An arginine projects from a helix of the target, a MerR family transcriptional regulator from Eubacteriales, offering a binder both a positive charge and a long, partly nonpolar side chain to lie against. The starting design is a 64-residue minibinder with a strongly acidic tail. All structures here are models, and every effect on binding is an estimate that has not been tested by experiment.

Target sequence: MRIKEVAEEFGLLPTTLRFYEEKGLTPPVPRDAHGVRDYGEYERGWVKFIKCMRGAGCSIAMLQKYSRLCREGDETVPERLALLKAQYSALEEKERALKESLAVLRGKIDTYDQHLLQLEKKLRDTP

Starting design: NKKLTDSQKKFLRSVANILEEKLRKDGFDDDETEQRAFQVVDRIKRILKGVDPDDDDDDDDDLQ

That arginine is the target's Arg18. The binder's second helix runs past it, reaching from the target's Thr15 to Arg54 and Ile60, while the tail lies along a target loop bearing Arg31 and Arg37. Every change below is made in the binder and judged against the working design, the best found up to that point.

## Trial 1: Q39N and D56W

Gln39, in the second helix, touches target Thr15 and hydrogen-bonds to Thr16. Asp56, in the tail, forms a salt bridge with target Arg2 and contacts Ile3 and Val36. With both replaced, predicted affinity falls. The variant cannot be placed reliably on the target, so the shorter amide and the bulky, uncharged tryptophan remain equally suspect.

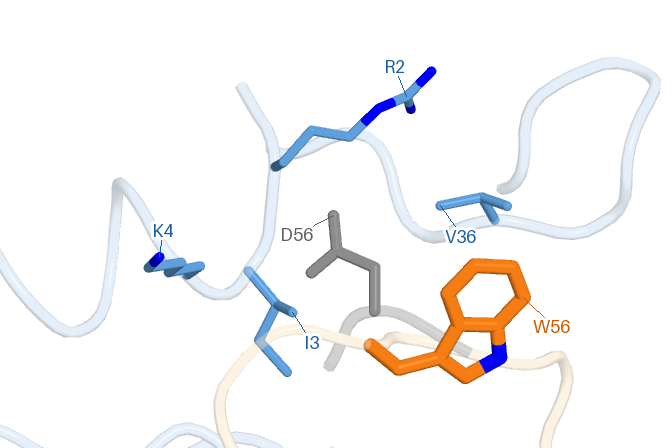
D56W near target Arg2, Ile3, Lys4 and Val36, with the old side chain gray, the new one orange and target residues blue. Dashes in these pictures mark polar contacts in a single prediction; only those that persist from model to model count as bonds in the text.

## Trial 2: D42N and D61E

Asp42, in the second helix, hydrogen-bonds to target Thr15 and forms a salt bridge with Arg18, whereas Asp61 in the tail has no lasting contact. The pair is predicted to be strongly deleterious. No dependable binding mode emerges. Asparagine keeps the shape of Asp42 but removes its charge, the likelier cause, although D61E cannot be excluded.

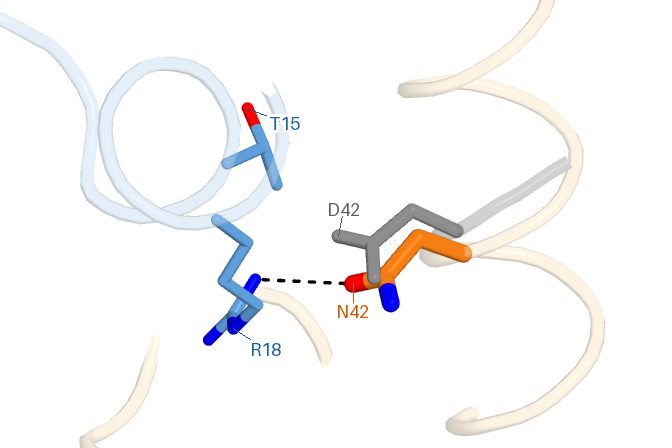
D42N beside target Thr15 and Arg18.

## Trial 3: R46E and D59R

The binder's Arg46, also in the second helix, lies against target Arg18 despite their like charges; Asp59 holds no steady partner. Predicted affinity falls sharply when both charges are reversed. The model gives no trustworthy arrangement. Glutamate might seem a natural partner for Arg18, but it may crowd the binder's other acids, or the new arginine may suit the basic target loop poorly.

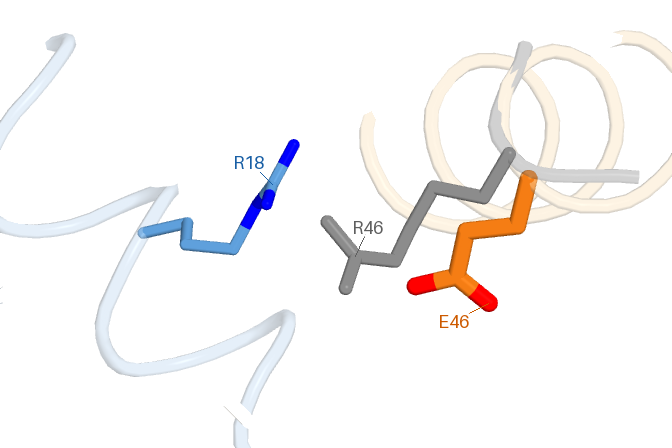
R46E near target Arg18, with the variant laid onto the earlier design's pose.

## Trial 4: R46Y and D58P

Arg46 is changed again, together with Asp58, which rests against target Gly35. This combination is predicted to be beneficial and becomes the working design. Tyr46 keeps the contact with target Arg18, and Pro58 grazes His34, Gly35 and Val36. An aromatic ring can lie against arginine without repelling it, and proline may stiffen the tail, but this trial cannot divide the credit.

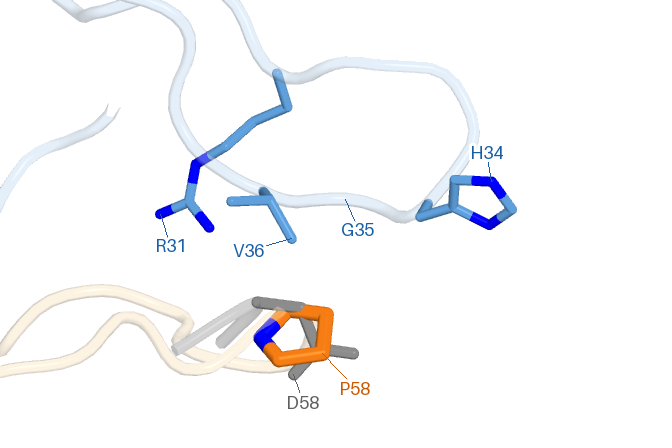
D58P near target Arg31, His34, Gly35 and Val36.

## Trial 5: D42E and D55I

Asp42, which bridges target Thr15 and Arg18, is lengthened, and Asp55, whose backbone hydrogen-bonds to Arg18, becomes isoleucine. Together they are predicted to be harmful. Glu42 preserves the aspartate's contacts and the binder's Asp60 gains a salt bridge with target Arg31, but Ile55 loses hold of the target. That lost backbone bond is a plausible cause, though the longer acid may also fit less well.

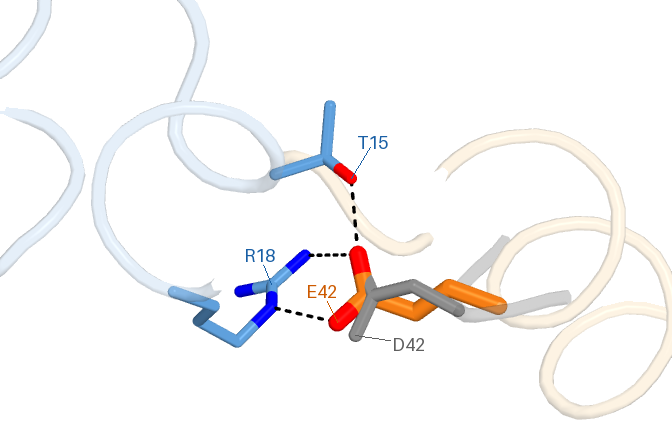
D42E beside target Thr15 and Arg18.

## Trial 6: D31I and P58A

Asp31, in the second helix, forms a salt bridge with target Arg54 and a hydrogen bond to the backbone of Ile60. Pro58 only brushes the target loop. Replacing both causes a large fall in predicted affinity. The binder's placement becomes uncertain. Isoleucine can make neither polar interaction, which points to position 31 without clearing the alanine.

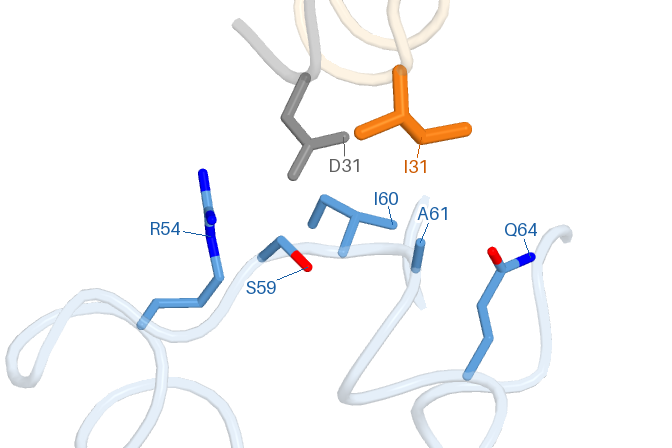
D31I near target Arg54, Ser59, Ile60, Ala61 and Gln64.

## Trial 7: Q39I and Y46R

Gln39, the partner of target Thr15 and Thr16, becomes isoleucine, while Tyr46 beside target Arg18 returns to arginine. The changes are predicted to be deleterious. Ile39 still touches Thr15 but cannot hydrogen-bond to Thr16. Arg46 restores the like-charge pairing, and the binder's Asp42 no longer lies as closely against Arg18. Either change could be responsible.

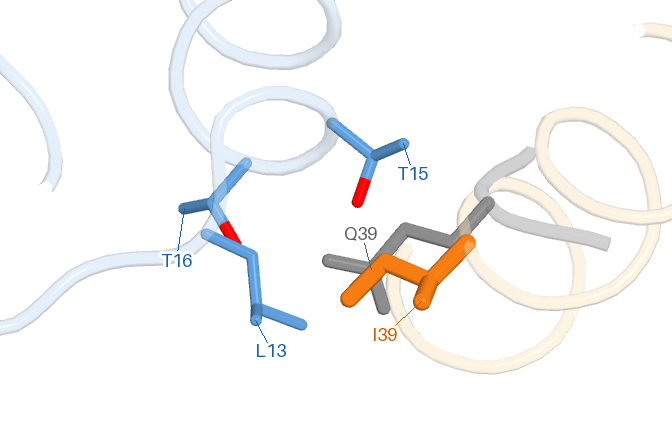
Q39I near target Leu13, Thr15 and Thr16.

## Trial 8: D42Y

Asp42, bonded to target Thr15 and Arg18, is now changed alone. Predicted affinity falls steeply. The variant has no well-defined position on the target. Of the residues tried here, only aspartate and glutamate have given a reliable complex, suggesting that this position needs a carboxylate, although tyrosine's bulk may add to the damage.

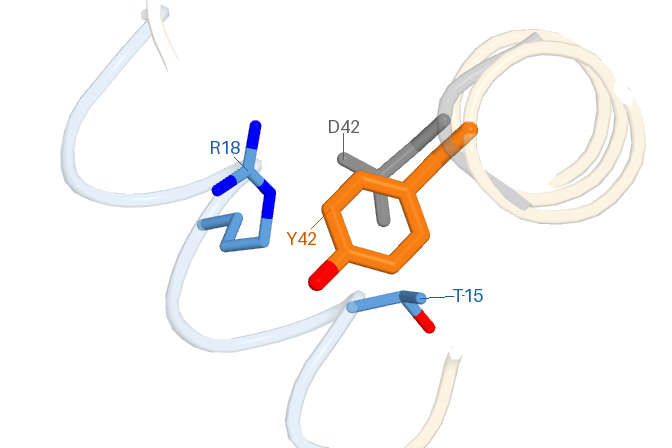
D42Y beside target Thr15 and Arg18.

## Trial 9: D54E

The tail's Asp54 makes only glancing contact with target Lys4 and Pro14. Lengthening it is predicted to be neutral, and the working design stands. Glu54 settles against Pro14, and the binder's Asp60 pairs with target Arg31. These additions bring no evident gain, perhaps because they are exposed to solvent.

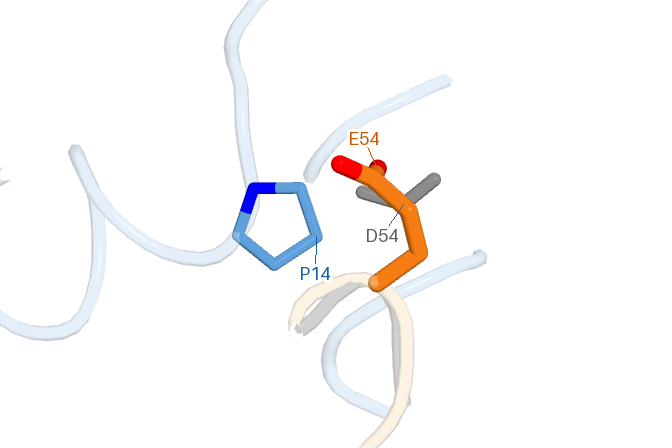
D54E beside target Pro14.

## Trial 10: A16R

The binder's Ala16 sits in the first helix, without a stable contact with the target. With arginine there, predicted affinity rises, and the change is carried forward. Arg16 has no regular partner either, but in the second helix Asp31 now touches target Ser59 and Glu34 touches Phe19. The benefit appears indirect, possibly through a small shift in how that helix sits.

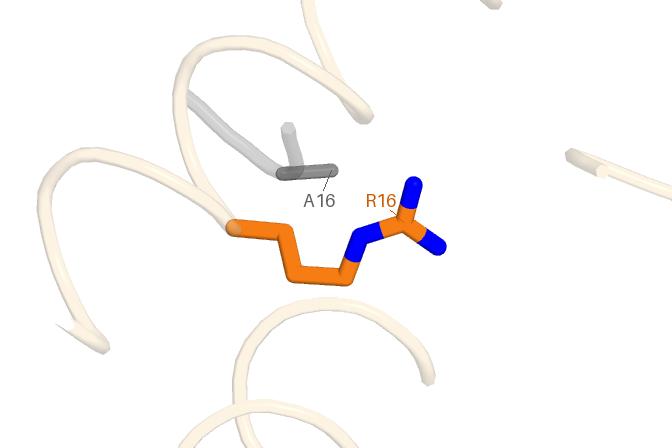
A16R, with the old binder laid onto the new pose and no target residue near enough to draw.

## Trial 11: Q35L

Gln35, in the second helix, lies against target Phe19. Leucine is predicted to be harmless but no improvement, so it is not adopted. Leu35 makes the same contact, implying that the ring needs a side chain to lean on and has little use for the amide.

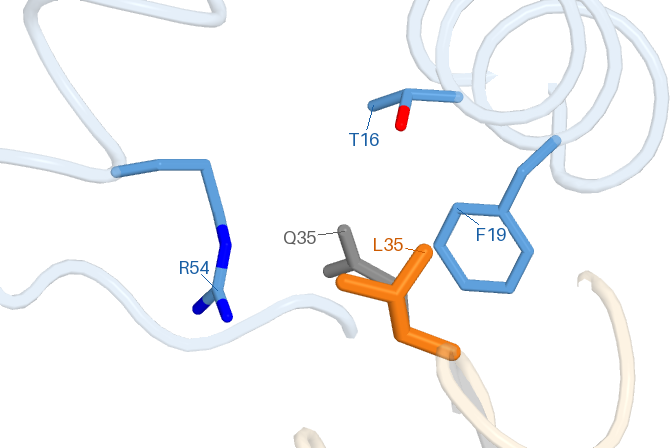
Q35L near target Thr16, Phe19 and Arg54.

## Trial 12: Y46R

Tyr46, resting against target Arg18, reverts to arginine with no accompanying change. Predicted affinity falls. Arg46 still touches Arg18, but puts its positive charge near both that residue and target Arg37. Repulsion is the likely cost, and the comparison supports a real contribution from tyrosine in trial 4.

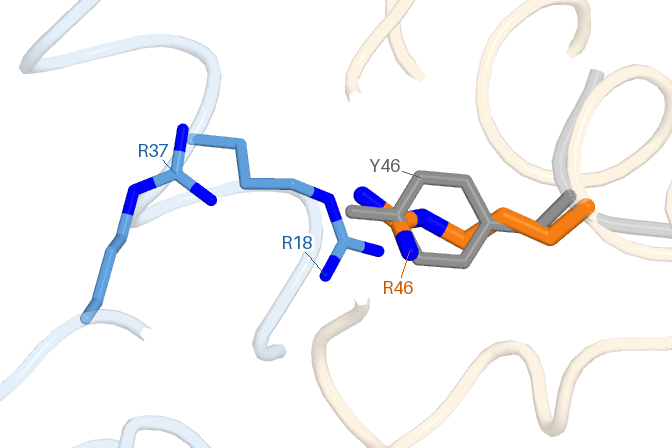
Y46R near target Arg18 and Arg37.

## Trial 13: Q39M

Gln39, which touches target Thr15 and hydrogen-bonds to Thr16, becomes methionine. Predicted affinity is essentially unchanged, and glutamine stays. Met39 retains the Thr15 contact without the hydrogen bond. That bond therefore seems dispensable when a flexible side chain of similar length fills the space.

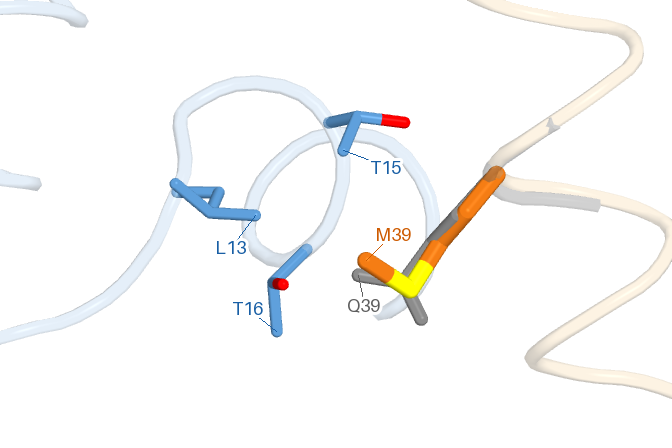
Q39M near target Leu13, Thr15 and Thr16.

## Trial 14: Q35F and R43E

Gln35, against target Phe19, becomes aromatic, and Arg43, which has no consistent target contact, becomes acidic. The pair is predicted to be very harmful. Phe35 touches target Thr16 and Phe19, while Glu43 finds no partner. The binder's Asp31, Glu34 and Gln39 lose their links to target Ser59, Phe19 and Thr16, respectively. The ring may displace the helix, or the charge reversal may unsettle the binder itself.

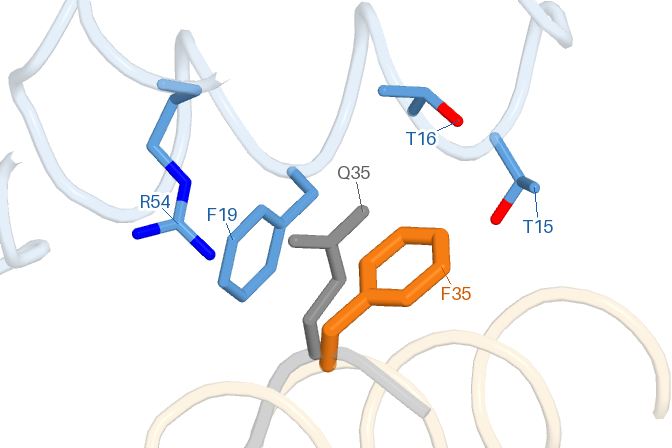
Q35F near target Thr15, Thr16, Phe19 and Arg54.

## Trial 15: N1S and V15L

Neither Asn1, at the binder's terminus, nor Val15, in its first helix, engages the target steadily. Changing both is predicted to be helpful, and both enter the working design. The new residues also stay off the interface, so contacts do not explain the gain. Leucine favors helices more than valine does and might steady the fold, but it is not tested alone.

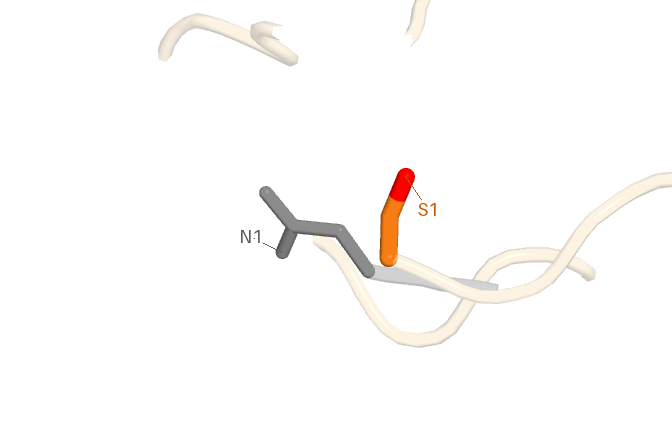
N1S, with no target residue near enough to draw.

## Trial 16: D56L and D60Q

In the working design, Asp56 touches target Ile3 and Val36 and holds Arg37 through a salt bridge and a hydrogen bond to its backbone. Asp60 also pairs with Arg37. Removing both charges is predicted to be strongly deleterious. Neither replacement keeps a lasting contact, and the binder's Asp55 trades its backbone bond to target Arg18 for a salt bridge with Lys4. Other new contacts, including binder Arg16 with target Glu22, apparently cannot compensate for the lost pairing with Arg37.

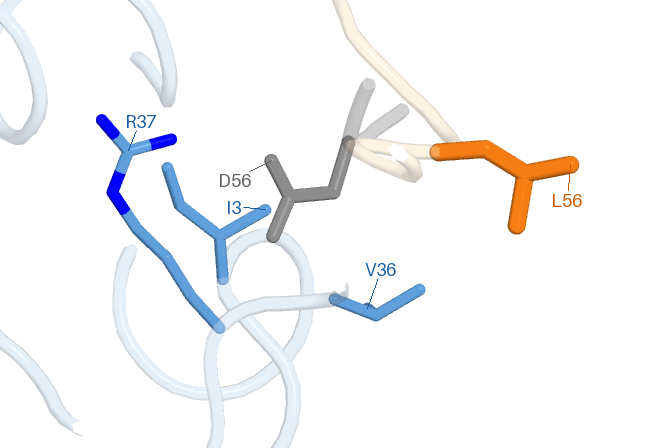
D56L near target Ile3, Val36 and Arg37.

## Trial 17: Y46D

Tyr46, against target Arg18, is exchanged for aspartate. Predicted affinity falls markedly. Asp46 scarcely reaches Arg18, and the binder's Asp42 loses its close fit against that arginine. Together with the glutamate of trial 3, this suggests that opposite charge is insufficient here and that a broad side chain covering Arg18 matters more.

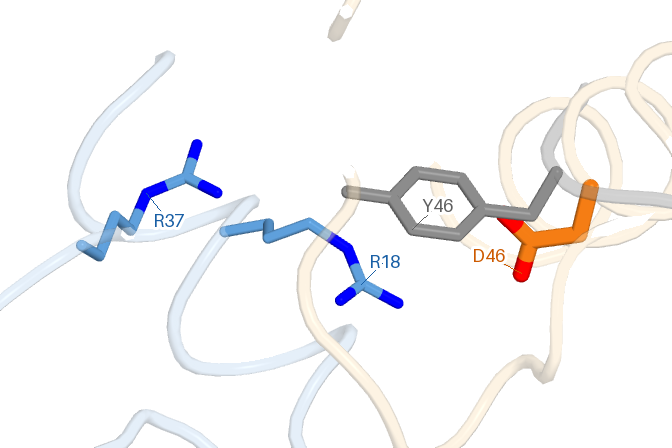
Y46D near target Arg18 and Arg37.

## Trial 18: E32D and V51L

Glu32, in the second helix, paired with target Arg54 at the start but no longer does so reliably; Val51, in the loop after that helix, has no steady target contact. The two conservative changes are predicted to be highly deleterious. Asp32 forms a salt bridge with Arg54 and the binder's Tyr46 hydrogen-bonds to target Arg18, while Leu51 remains unengaged. The Ser59 and Phe19 contacts gained in trial 10 disappear. A shifted helix is possible, but the contacts hardly account for so large a loss.

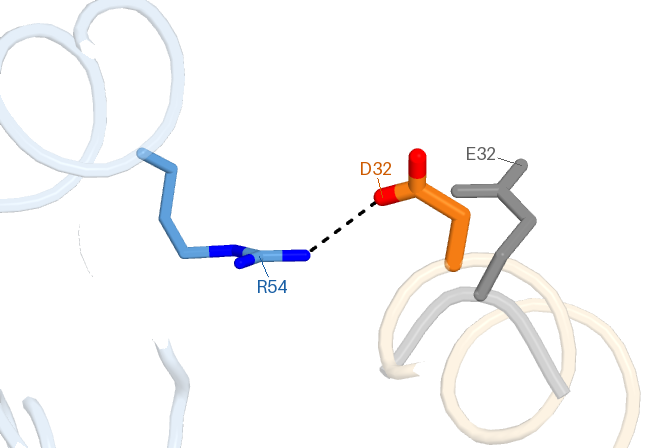
E32D beside target Arg54.

## Trial 19: D56L and P58T

Asp56, partner of target Ile3, Val36 and Arg37, again becomes leucine, this time with a change at Pro58, which lies against target Gly35. Predicted affinity falls. Leu56 leaves its partners and merely skims target Arg18, while Thr58 lightly touches Gly35 and Val36. The binder's Asp55 again swaps target Arg18 for Lys4. Since D56L is shared with trial 16, loss of Asp56 probably rearranges the tail in both, and keeping Asp60 may explain the smaller penalty here.

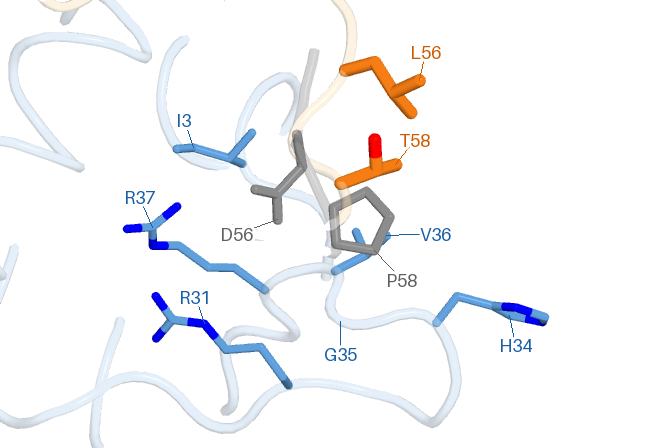
D56L and P58T near target Ile3, Arg31, His34, Gly35, Val36 and Arg37.

## What the predictions favor

The best design overall is that of trial 15, carrying N1S, V15L, A16R, R46Y and D58P. Its modeled interface is well defined, and its predicted affinity is far above that of the start.

Final design: SKKLTDSQKKFLRSLRNILEEKLRKDGFDDDETEQRAFQVVDRIKYILKGVDPDDDDPDDDDLQ

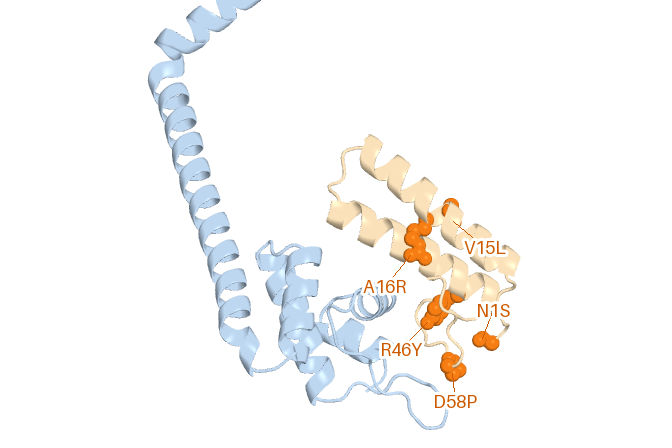
The final complex, with the target pale blue, the binder pale orange and side chains that differ from the start as orange spheres.

The predictions favor surrounding target Arg18 with an acid at binder position 42, which also bonds to Thr15, a tyrosine at 46, and backbone hydrogen bonds from Pro53 and Asp55. Along the helix, Asp31 appears to anchor the binder at target Arg54 and Ile60. Glu34 pairs with target Lys23, and Phe38 lies across Arg18, Phe19 and Glu22, although neither binder residue is varied. Position 35 accepts glutamine or leucine, and position 39 glutamine or methionine. In the tail, the models favor acids at 56 and 60 facing target Arg37, with proline at 58 beside Gly35. Away from the interface, they favor Arg16 and the pairing of Ser1 with Leu15.

The clearest things to avoid are tyrosine at 42 and arginine or aspartate at 46. Paired changes also caution against removing the acids at 31, 42, 56 and 60, or placing a large ring at 35. A new salt bridge does not by itself raise predicted affinity against this target; the favored designs keep the helix seated and Arg18 enclosed.